Side-chain swaps in a nanobody directed at FlgB

The nanobody covered a largely helical surface of the flagellar basal body rod protein FlgB from Deltaproteobacteria, where nonpolar side chains lay among charged ones. All structures and binding effects described here were computed, and only experiments could confirm them.

Target sequence: MKTDFTVSVLAKAMNLRLQKHSAIASNLANADTPGFRPRSVSFEESLQQAVERRDTRQLGGLQARIEITDDGVPRLDGNSVSVDKQMAEMTENSTVYSATAEFLRRKLGMIKRVIE

Starting nanobody: EVQLVESGGGLVQPGGSLRLSCAASGFTVSRYGMAWFRQAPGKEREGVSGIFSLSGRTYYADSVKGRFTISSDNAKNTVYLQMNSLRPEDTAVYYCARGPVSLSLFSRPELYDYWGKGTLVTVSS

A model of the two together, with the target as the first chain:
Amino acid sequence: MKTDFTVSVLAKAMNLRLQKHSAIASNLANADTPGFRPRSVSFEESLQQAVERRDTRQLGGLQARIEITDDGVPRLDGNSVSVDKQMAEMTENSTVYSATAEFLRRKLGMIKRVIE
Amino acid sequence: EVQLVESGGGLVQPGGSLRLSCAASGFTVSRYGMAWFRQAPGKEREGVSGIFSLSGRTYYADSVKGRFTISSDNAKNTVYLQMNSLRPEDTAVYYCARGPVSLSLFSRPELYDYWGKGTLVTVSS
Repeated sequence: MKTDFTVSVLAKAMNLRLQKHSAIASNLANADTPGFRPRSVSFEESLQQAVERRDTRQLGGLQARIEITDDGVPRLDGNSVSVDKQMAEMTENSTVYSATAEFLRRKLGMIKRVIE
Repeated sequence: EVQLVESGGGLVQPGGSLRLSCAASGFTVSRYGMAWFRQAPGKEREGVSGIFSLSGRTYYADSVKGRFTISSDNAKNTVYLQMNSLRPEDTAVYYCARGPVSLSLFSRPELYDYWGKGTLVTVSS
């Protein structure tokens, strides 16, 4: 059975959003940890390239890039987490995840009706 | 329910400007990725520009960068496409579409679930 390319893209996008959520949650959990520097998860340009090329192999092997980045000027204890920025990113990421999940659910429902 | 109504199309001379509007109903535009597509006669529908207004992220096809600007007015639940320095190659029916919030996907029309009926833009001397 051949997996729909659109379904594969949406599923990959959701997986990448879960990884980003985990990083944001970790950053928030360490907002008071001396010396902690937040982790950033990026994947959107790589995902866009795989989608534009319709490259199933590139899509399947796509991984997020995880980097240590400061949210701003570090505090005296060396911690550079901005709770406000991390909360905003969490809200955005959750909104994107939920909308993508709804769209995937609708696509899978359409496929199920065709197969039966 | 979900409806997308485009307006603002018309005939314009090369070098001219037009502003397209996409009035949305049945959903809140800030919760979705919104995009403009266009289709010229005999060609496939192609992505022009996309926006996720919650984050302010915007995307443009290379052929329109620097000339077109996408924006939204969330209070009016409306997305706009300001088209400047128009060329004959921009002649097409322009469609507004709703899709996934991740705008890395904006150029793939199969990833959009609701579409407007389109508005014709003709660029000719």

Numbering runs sequentially along each chain, without an antibody scheme. Every swap was made in the binder and compared with the running best, initially the starting design.

Trial 1. Tyr59Arg replaced a CDR2 tyrosine that only grazed target Glu44. The variant was a poorer predicted binder and was dropped. It could not be placed reliably on the target, so the cause was unclear, but a positive charge near this glutamate brought no evident benefit.

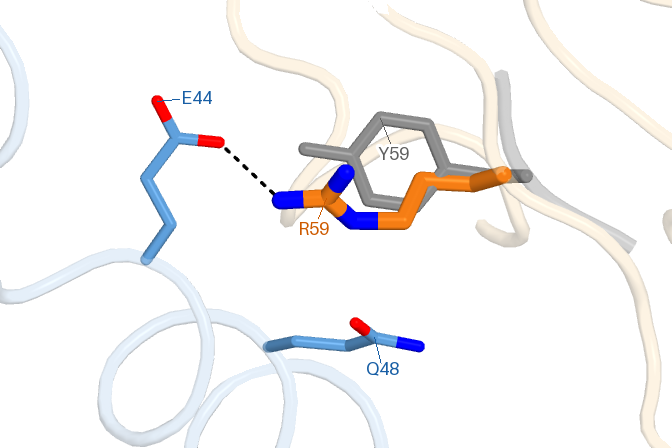
Tyr59Arg near target Glu44 and Gln48, with the old side chain in gray, the new one in orange and target residues in blue. The close-ups each come from a single predicted structure, whose polar contacts are dashed; the description keeps to bonds found in a majority of the models.

Trial 2. Arg57Lys altered a CDR2 residue that formed salt bridges with target Glu44 and Glu92, close to the like charges of target Arg17 and Lys20. Predicted binding was about the same, and the arginine stayed. Lysine preserved the charge, which may have sufficed, although its position was too uncertain to show whether the bridges survived.

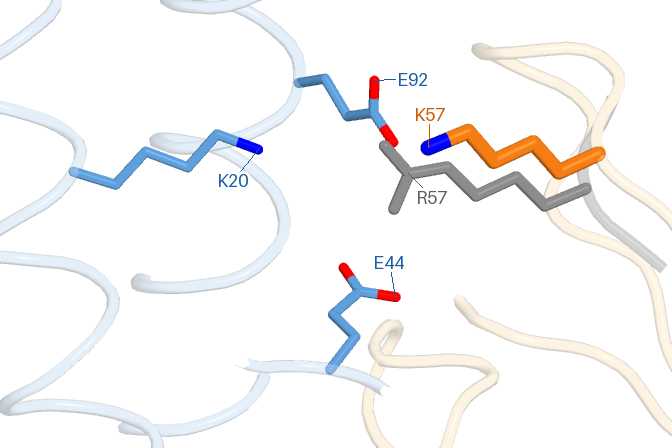
Arg57Lys with target Lys20, Glu44 and Glu92.

Trial 3. Pro100Arg and Val101His changed CDR3 residues that rested against target Phe103 and Val96, respectively. The pair underperformed in silico and was discarded. No dependable binding geometry emerged. Larger, polar side chains probably suited this nonpolar patch poorly, but neither swap could be blamed individually.

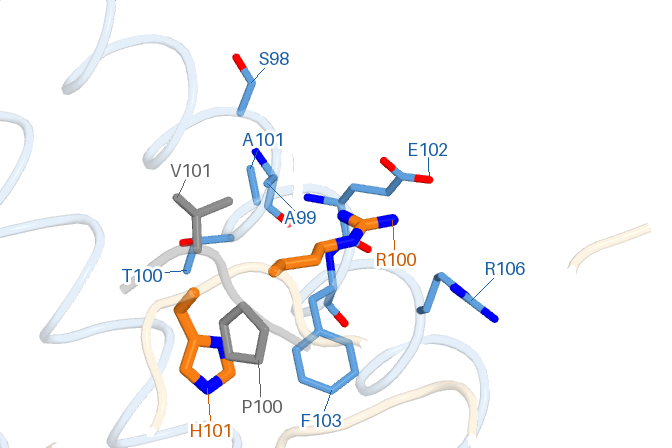
Pro100Arg and Val101His, laid onto the earlier design's pose, beside target Ser98 through Phe103 and Arg106.

Trial 4. Arg108Ser shortened a CDR3 side chain that lay against target Val51 and the similarly charged Arg54. The calculation showed no clear preference, so the running best stood. Serine only brushed those residues, and binder Phe52 lost its packing against target Glu92. Relief of charge repulsion may have offset the lost contact.

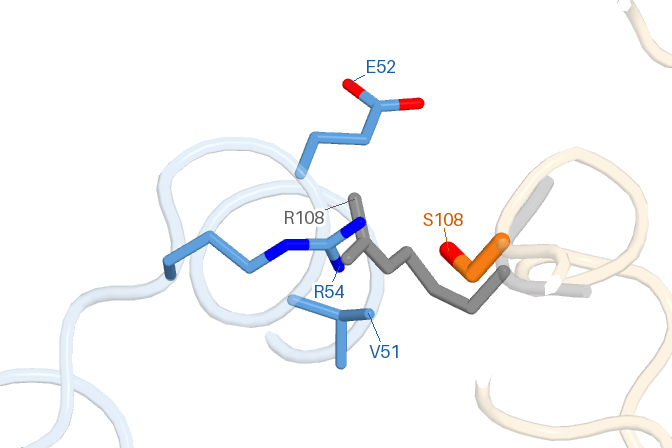
Arg108Ser with target Val51, Glu52 and Arg54.

Trial 5. Arg57Tyr removed the arginine that bridged target Glu44 and Glu92, while Leu111Ile reshaped a CDR3 contact with target Thr6. This variant was predicted to bind worse and was not kept. Its placement was unresolved. Loss of the charge that lysine had preserved was a plausible cause, though the isoleucine could also have contributed.

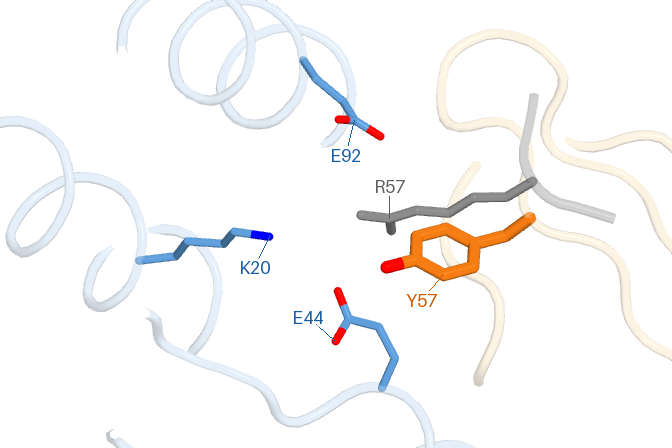
Arg57Tyr with target Lys20, Glu44 and Glu92.

Trial 6. Tyr112Thr exchanged a CDR3 ring that made only glancing contact with target Phe103. The variant performed about equally in silico and was not adopted. Threonine made similarly faint contact, suggesting that this side chain contributed little to the interface.

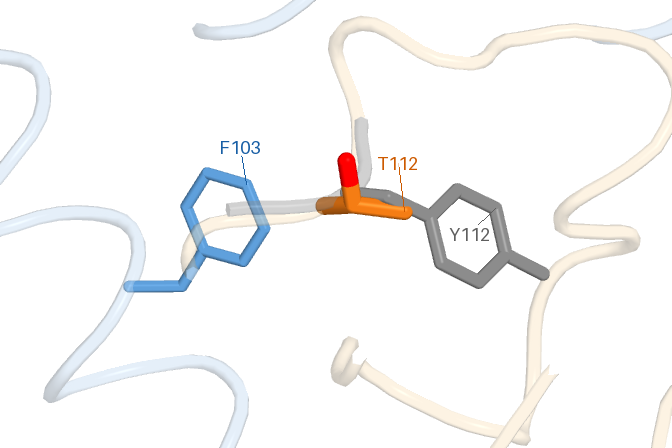
Tyr112Thr beside target Phe103.

Trial 7. Leu103Gly removed a CDR3 side chain with no persistent target contact. Asp113Glu lengthened another, which lay against target Phe103 and Arg106 and formed a salt bridge with the latter. The pair was strongly favored by the calculation and became the running best.

Glu113 retained the bridge and the Phe103 contact, while Gly103 just reached target Glu44. Binder Pro100 gained packing against target Ala99 and Thr100, and binder Ser102 gained a hydrogen bond to target Arg17. Binder Arg57, Val101 and Leu105 lost contacts with target Glu44, Val96 and Val9, respectively. Glycine's flexibility and glutamate's reach may have let the loop resettle, but this trial did not separate their effects.

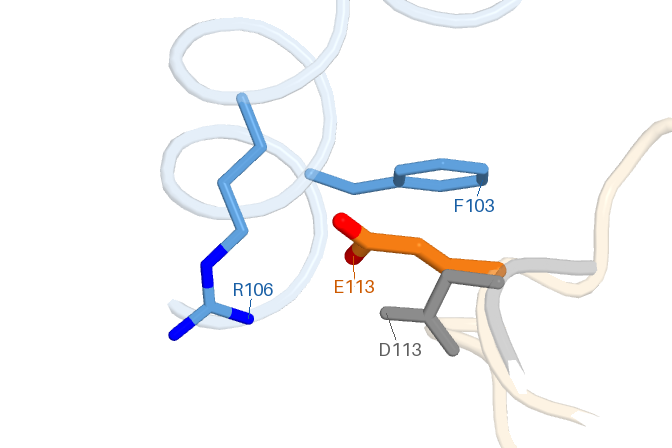
Asp113Glu with target Phe103 and Arg106.

Trial 8. Ser104Arg enlarged a CDR3 residue that sat against target Gln48, and Glu113Val removed the acid that contacted target Phe103 and paired with Arg106. The result was a far poorer predicted binder, and both swaps were dropped. No trustworthy complex was obtained. Crowding at 104, loss of charge and reach at 113, or both could have been responsible.

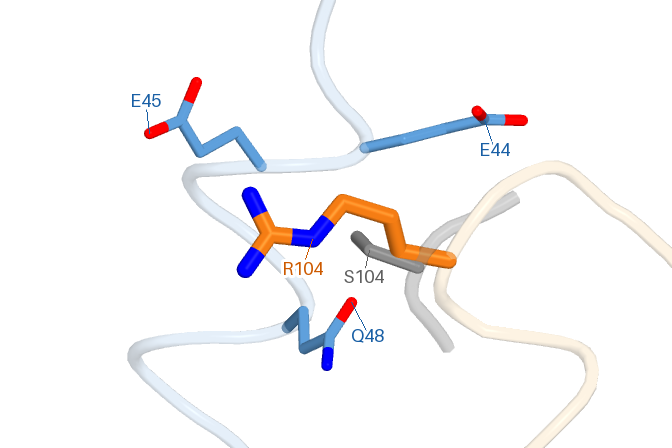
Ser104Arg with target Glu44, Glu45 and Gln48.

Trial 9. Ser102Ile replaced a CDR3 serine that hydrogen-bonded to target Arg17 and Glu44. The variant outperformed the running best in silico and took its place. Isoleucine lightly touched target Ala13 and Leu47. Binder Arg98 gained a salt bridge with target Glu102, and binder Arg57 and Leu105 gained packing against target Glu92 and Val51, respectively. Binder Arg108 lost packing against target Glu52, as did binder Leu111 against target Val9. Nonpolar character probably suited the site, although such light contact alone hardly explained the gain.

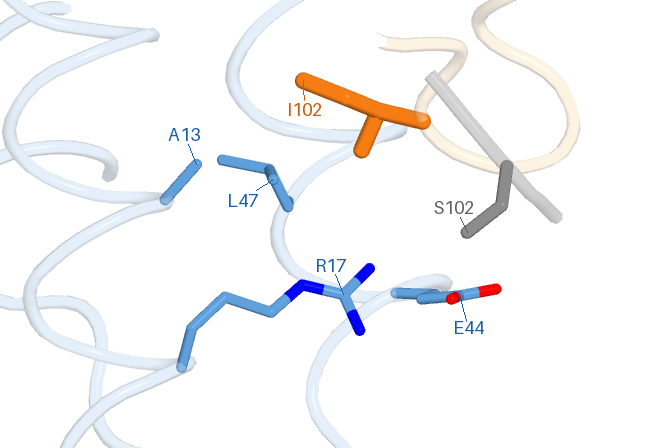
Ser102Ile with target Ala13, Arg17, Glu44 and Leu47.

Trial 10. Glu113Asp restored the original residue at a position whose steady contact was now with target Phe103. The calculation strongly disfavored it, and glutamate was retained. Aspartate touched Phe103 and even formed a salt bridge with target Arg106, but binder Pro100 lost its packing against target Ala99. The shorter acid may have pulled the loop out of position. This isolated reversal suggested that glutamate had contributed to the gain in trial 7.

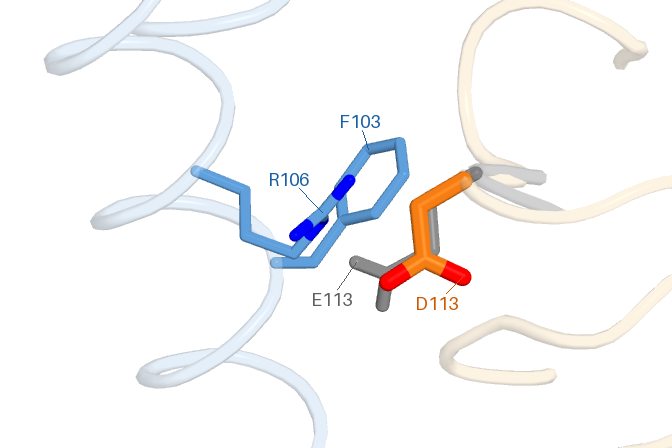
Glu113Asp with target Phe103 and Arg106.

Trial 11. Leu54Gly removed a CDR2 side chain that leaned on target Thr91 and Thr95. The variant was predicted to bind worse, so leucine stayed. Glycine made no lasting contact, and the loss of nonpolar packing against the threonines was the likely cost.

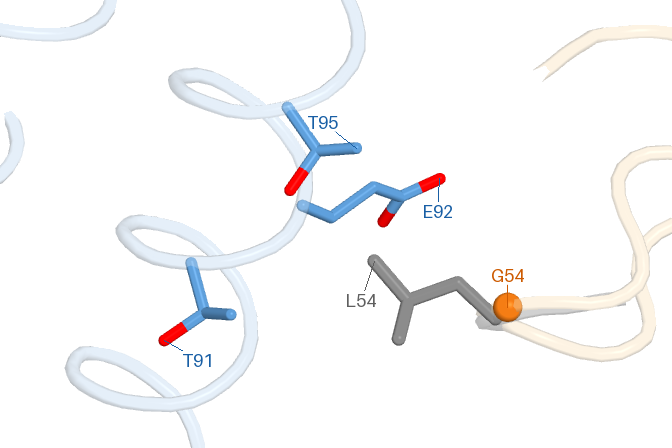
Leu54Gly with target Thr91, Glu92 and Thr95.

Trial 12. Glu113Ile put a branched hydrocarbon in place of the glutamate lying against target Phe103. It underperformed by a wide margin in silico and was discarded. The modelled arrangement was unreliable. Taken with aspartate and, less directly, valine, the result suggested that this position needed length and negative charge together.

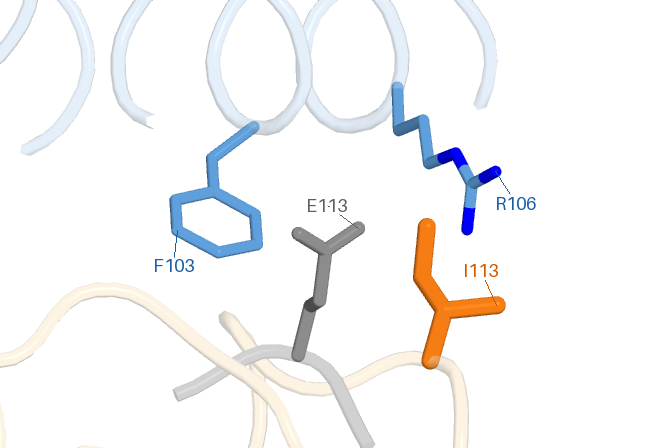
Glu113Ile with target Phe103 and Arg106.

Trial 13. Leu105Asn made polar a CDR3 residue that nestled against target Leu47, Gln48 and Val51. This was a far better predicted binder and became the running best. Asn105 lay against Gln48 and formed a hydrogen bond with it involving the backbone. Binder Arg31 and Val101 gained packing against target Thr95 and Val96, respectively, and binder Arg57 recovered its bridge to target Glu44. Binder Phe52 lost contact with target Thr95, and binder Ser55 and Arg57 lost packing against target Glu92. Asparagine probably supported a loop position better suited to hydrogen bonding.

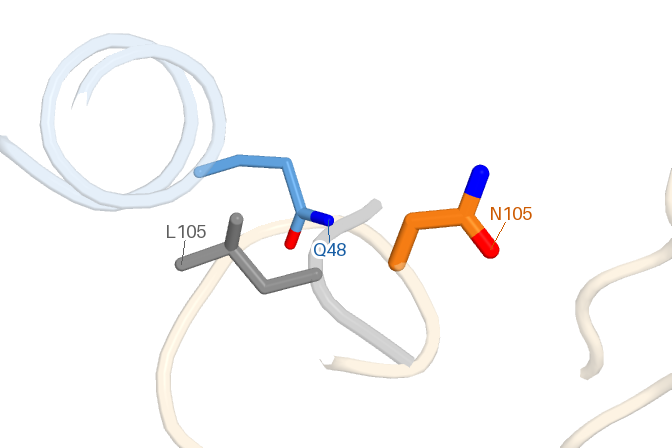
Leu105Asn beside target Gln48, with the old binder laid onto the new pose.

Trial 14. Phe52Thr replaced a CDR2 ring that covered target Glu92 and Val96. The swap was heavily disfavored by the calculation and was not kept. Threonine scarcely reached Glu92. Binder Leu54 gained packing against target Thr91 and binder Ser55 a hydrogen bond to Glu92. However, binder Arg31 and Val101 lost their recently gained contacts, and binder Ser104 lost its backbone bond to target Glu44. The ring appeared to brace the wider interface.

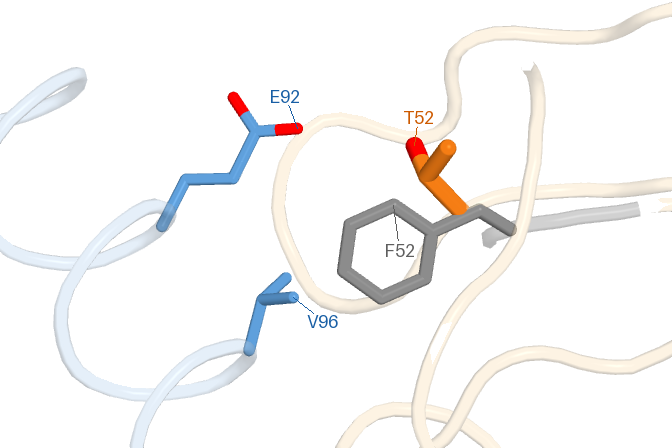
Phe52Thr with target Glu92 and Val96.

Trial 15. Ser104Trp replaced a serine that fitted against target Glu44 and Glu45 and hydrogen-bonded to both and to Gln48, largely through backbone atoms. The variant underperformed in silico, and serine remained. Tryptophan instead lay against target Val9, Ala13, Leu47 and Gln48, while binder Asn105 lost its bond to Gln48. The added nonpolar contact apparently did not repay the lost hydrogen bonds.

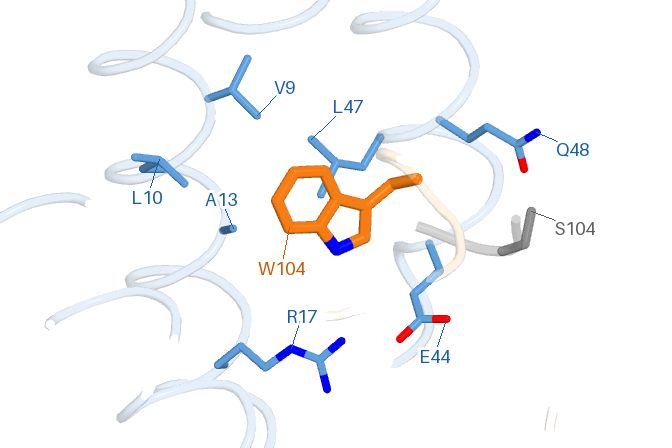
Ser104Trp among target Val9, Leu10, Ala13, Arg17, Glu44, Leu47 and Gln48, with the old binder laid onto the new pose.

Trial 16. Ser55Ala in CDR2 and Ser107Arg in CDR3 changed serines that skimmed target Glu92 and Gln48, respectively. Together they were predicted to bind worse and were dropped. Ala55 remained in faint contact, and Arg107 formed a salt bridge with target Glu52. However, target Glu44 lost its bridge to binder Arg57 and its packing and backbone bond with binder Ser104. These losses probably outweighed the new bridge, though neither swap was tested alone.

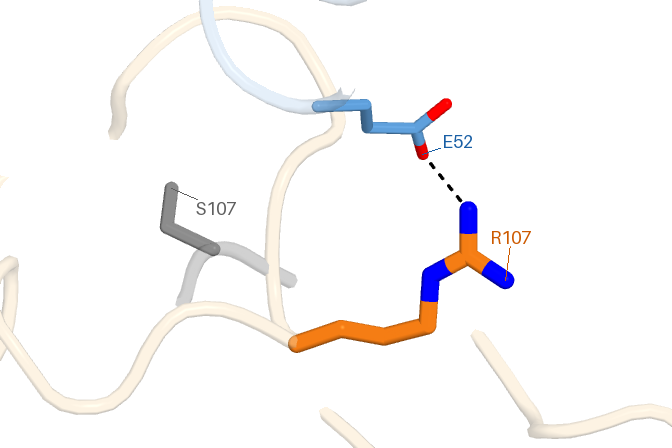
Ser107Arg beside target Glu52, with the old binder laid onto the new pose.

The overall best design came from trial 13 and carried Ser102Ile, Leu103Gly, Leu105Asn and Asp113Glu. It was predicted to bind far better than the start, with a confidently modelled interface.

Final nanobody: EVQLVESGGGLVQPGGSLRLSCAASGFTVSRYGMAWFRQAPGKEREGVSGIFSLSGRTYYADSVKGRFTISSDNAKNTVYLQMNSLRPEDTAVYYCARGPVIGSNFSRPELYEYWGKGTLVTVSS

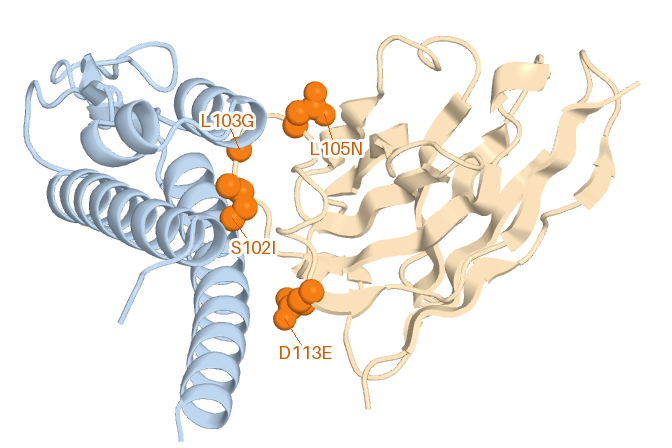
The whole final complex, with the target in pale blue, the binder in pale orange and side chains that differ from the start as orange spheres.

The predictions favored nonpolar cover for the target helix running from Glu92 to Phe103: an aromatic ring at binder position 52, leucine at 54 and, less certainly, compact residues at 100 and 101. Isoleucine at 102 suited target Leu47. Target Glu44, Glu45 and Gln48 were best met by hydrogen bonds from a small serine at 104 and asparagine at 105, next to a glycine at 103 that was never tested alone. Glutamate at 113 served target Phe103 and Arg106, and a positive charge at 57 complemented target Glu44 and Glu92, while 108 and 112 tolerated smaller residues. The calculation argued against shrinking 52 or 54, enlarging 104, placing arginine at 59, shortening or neutralizing 113, and adding a salt bridge at the expense of existing packing and backbone hydrogen bonds.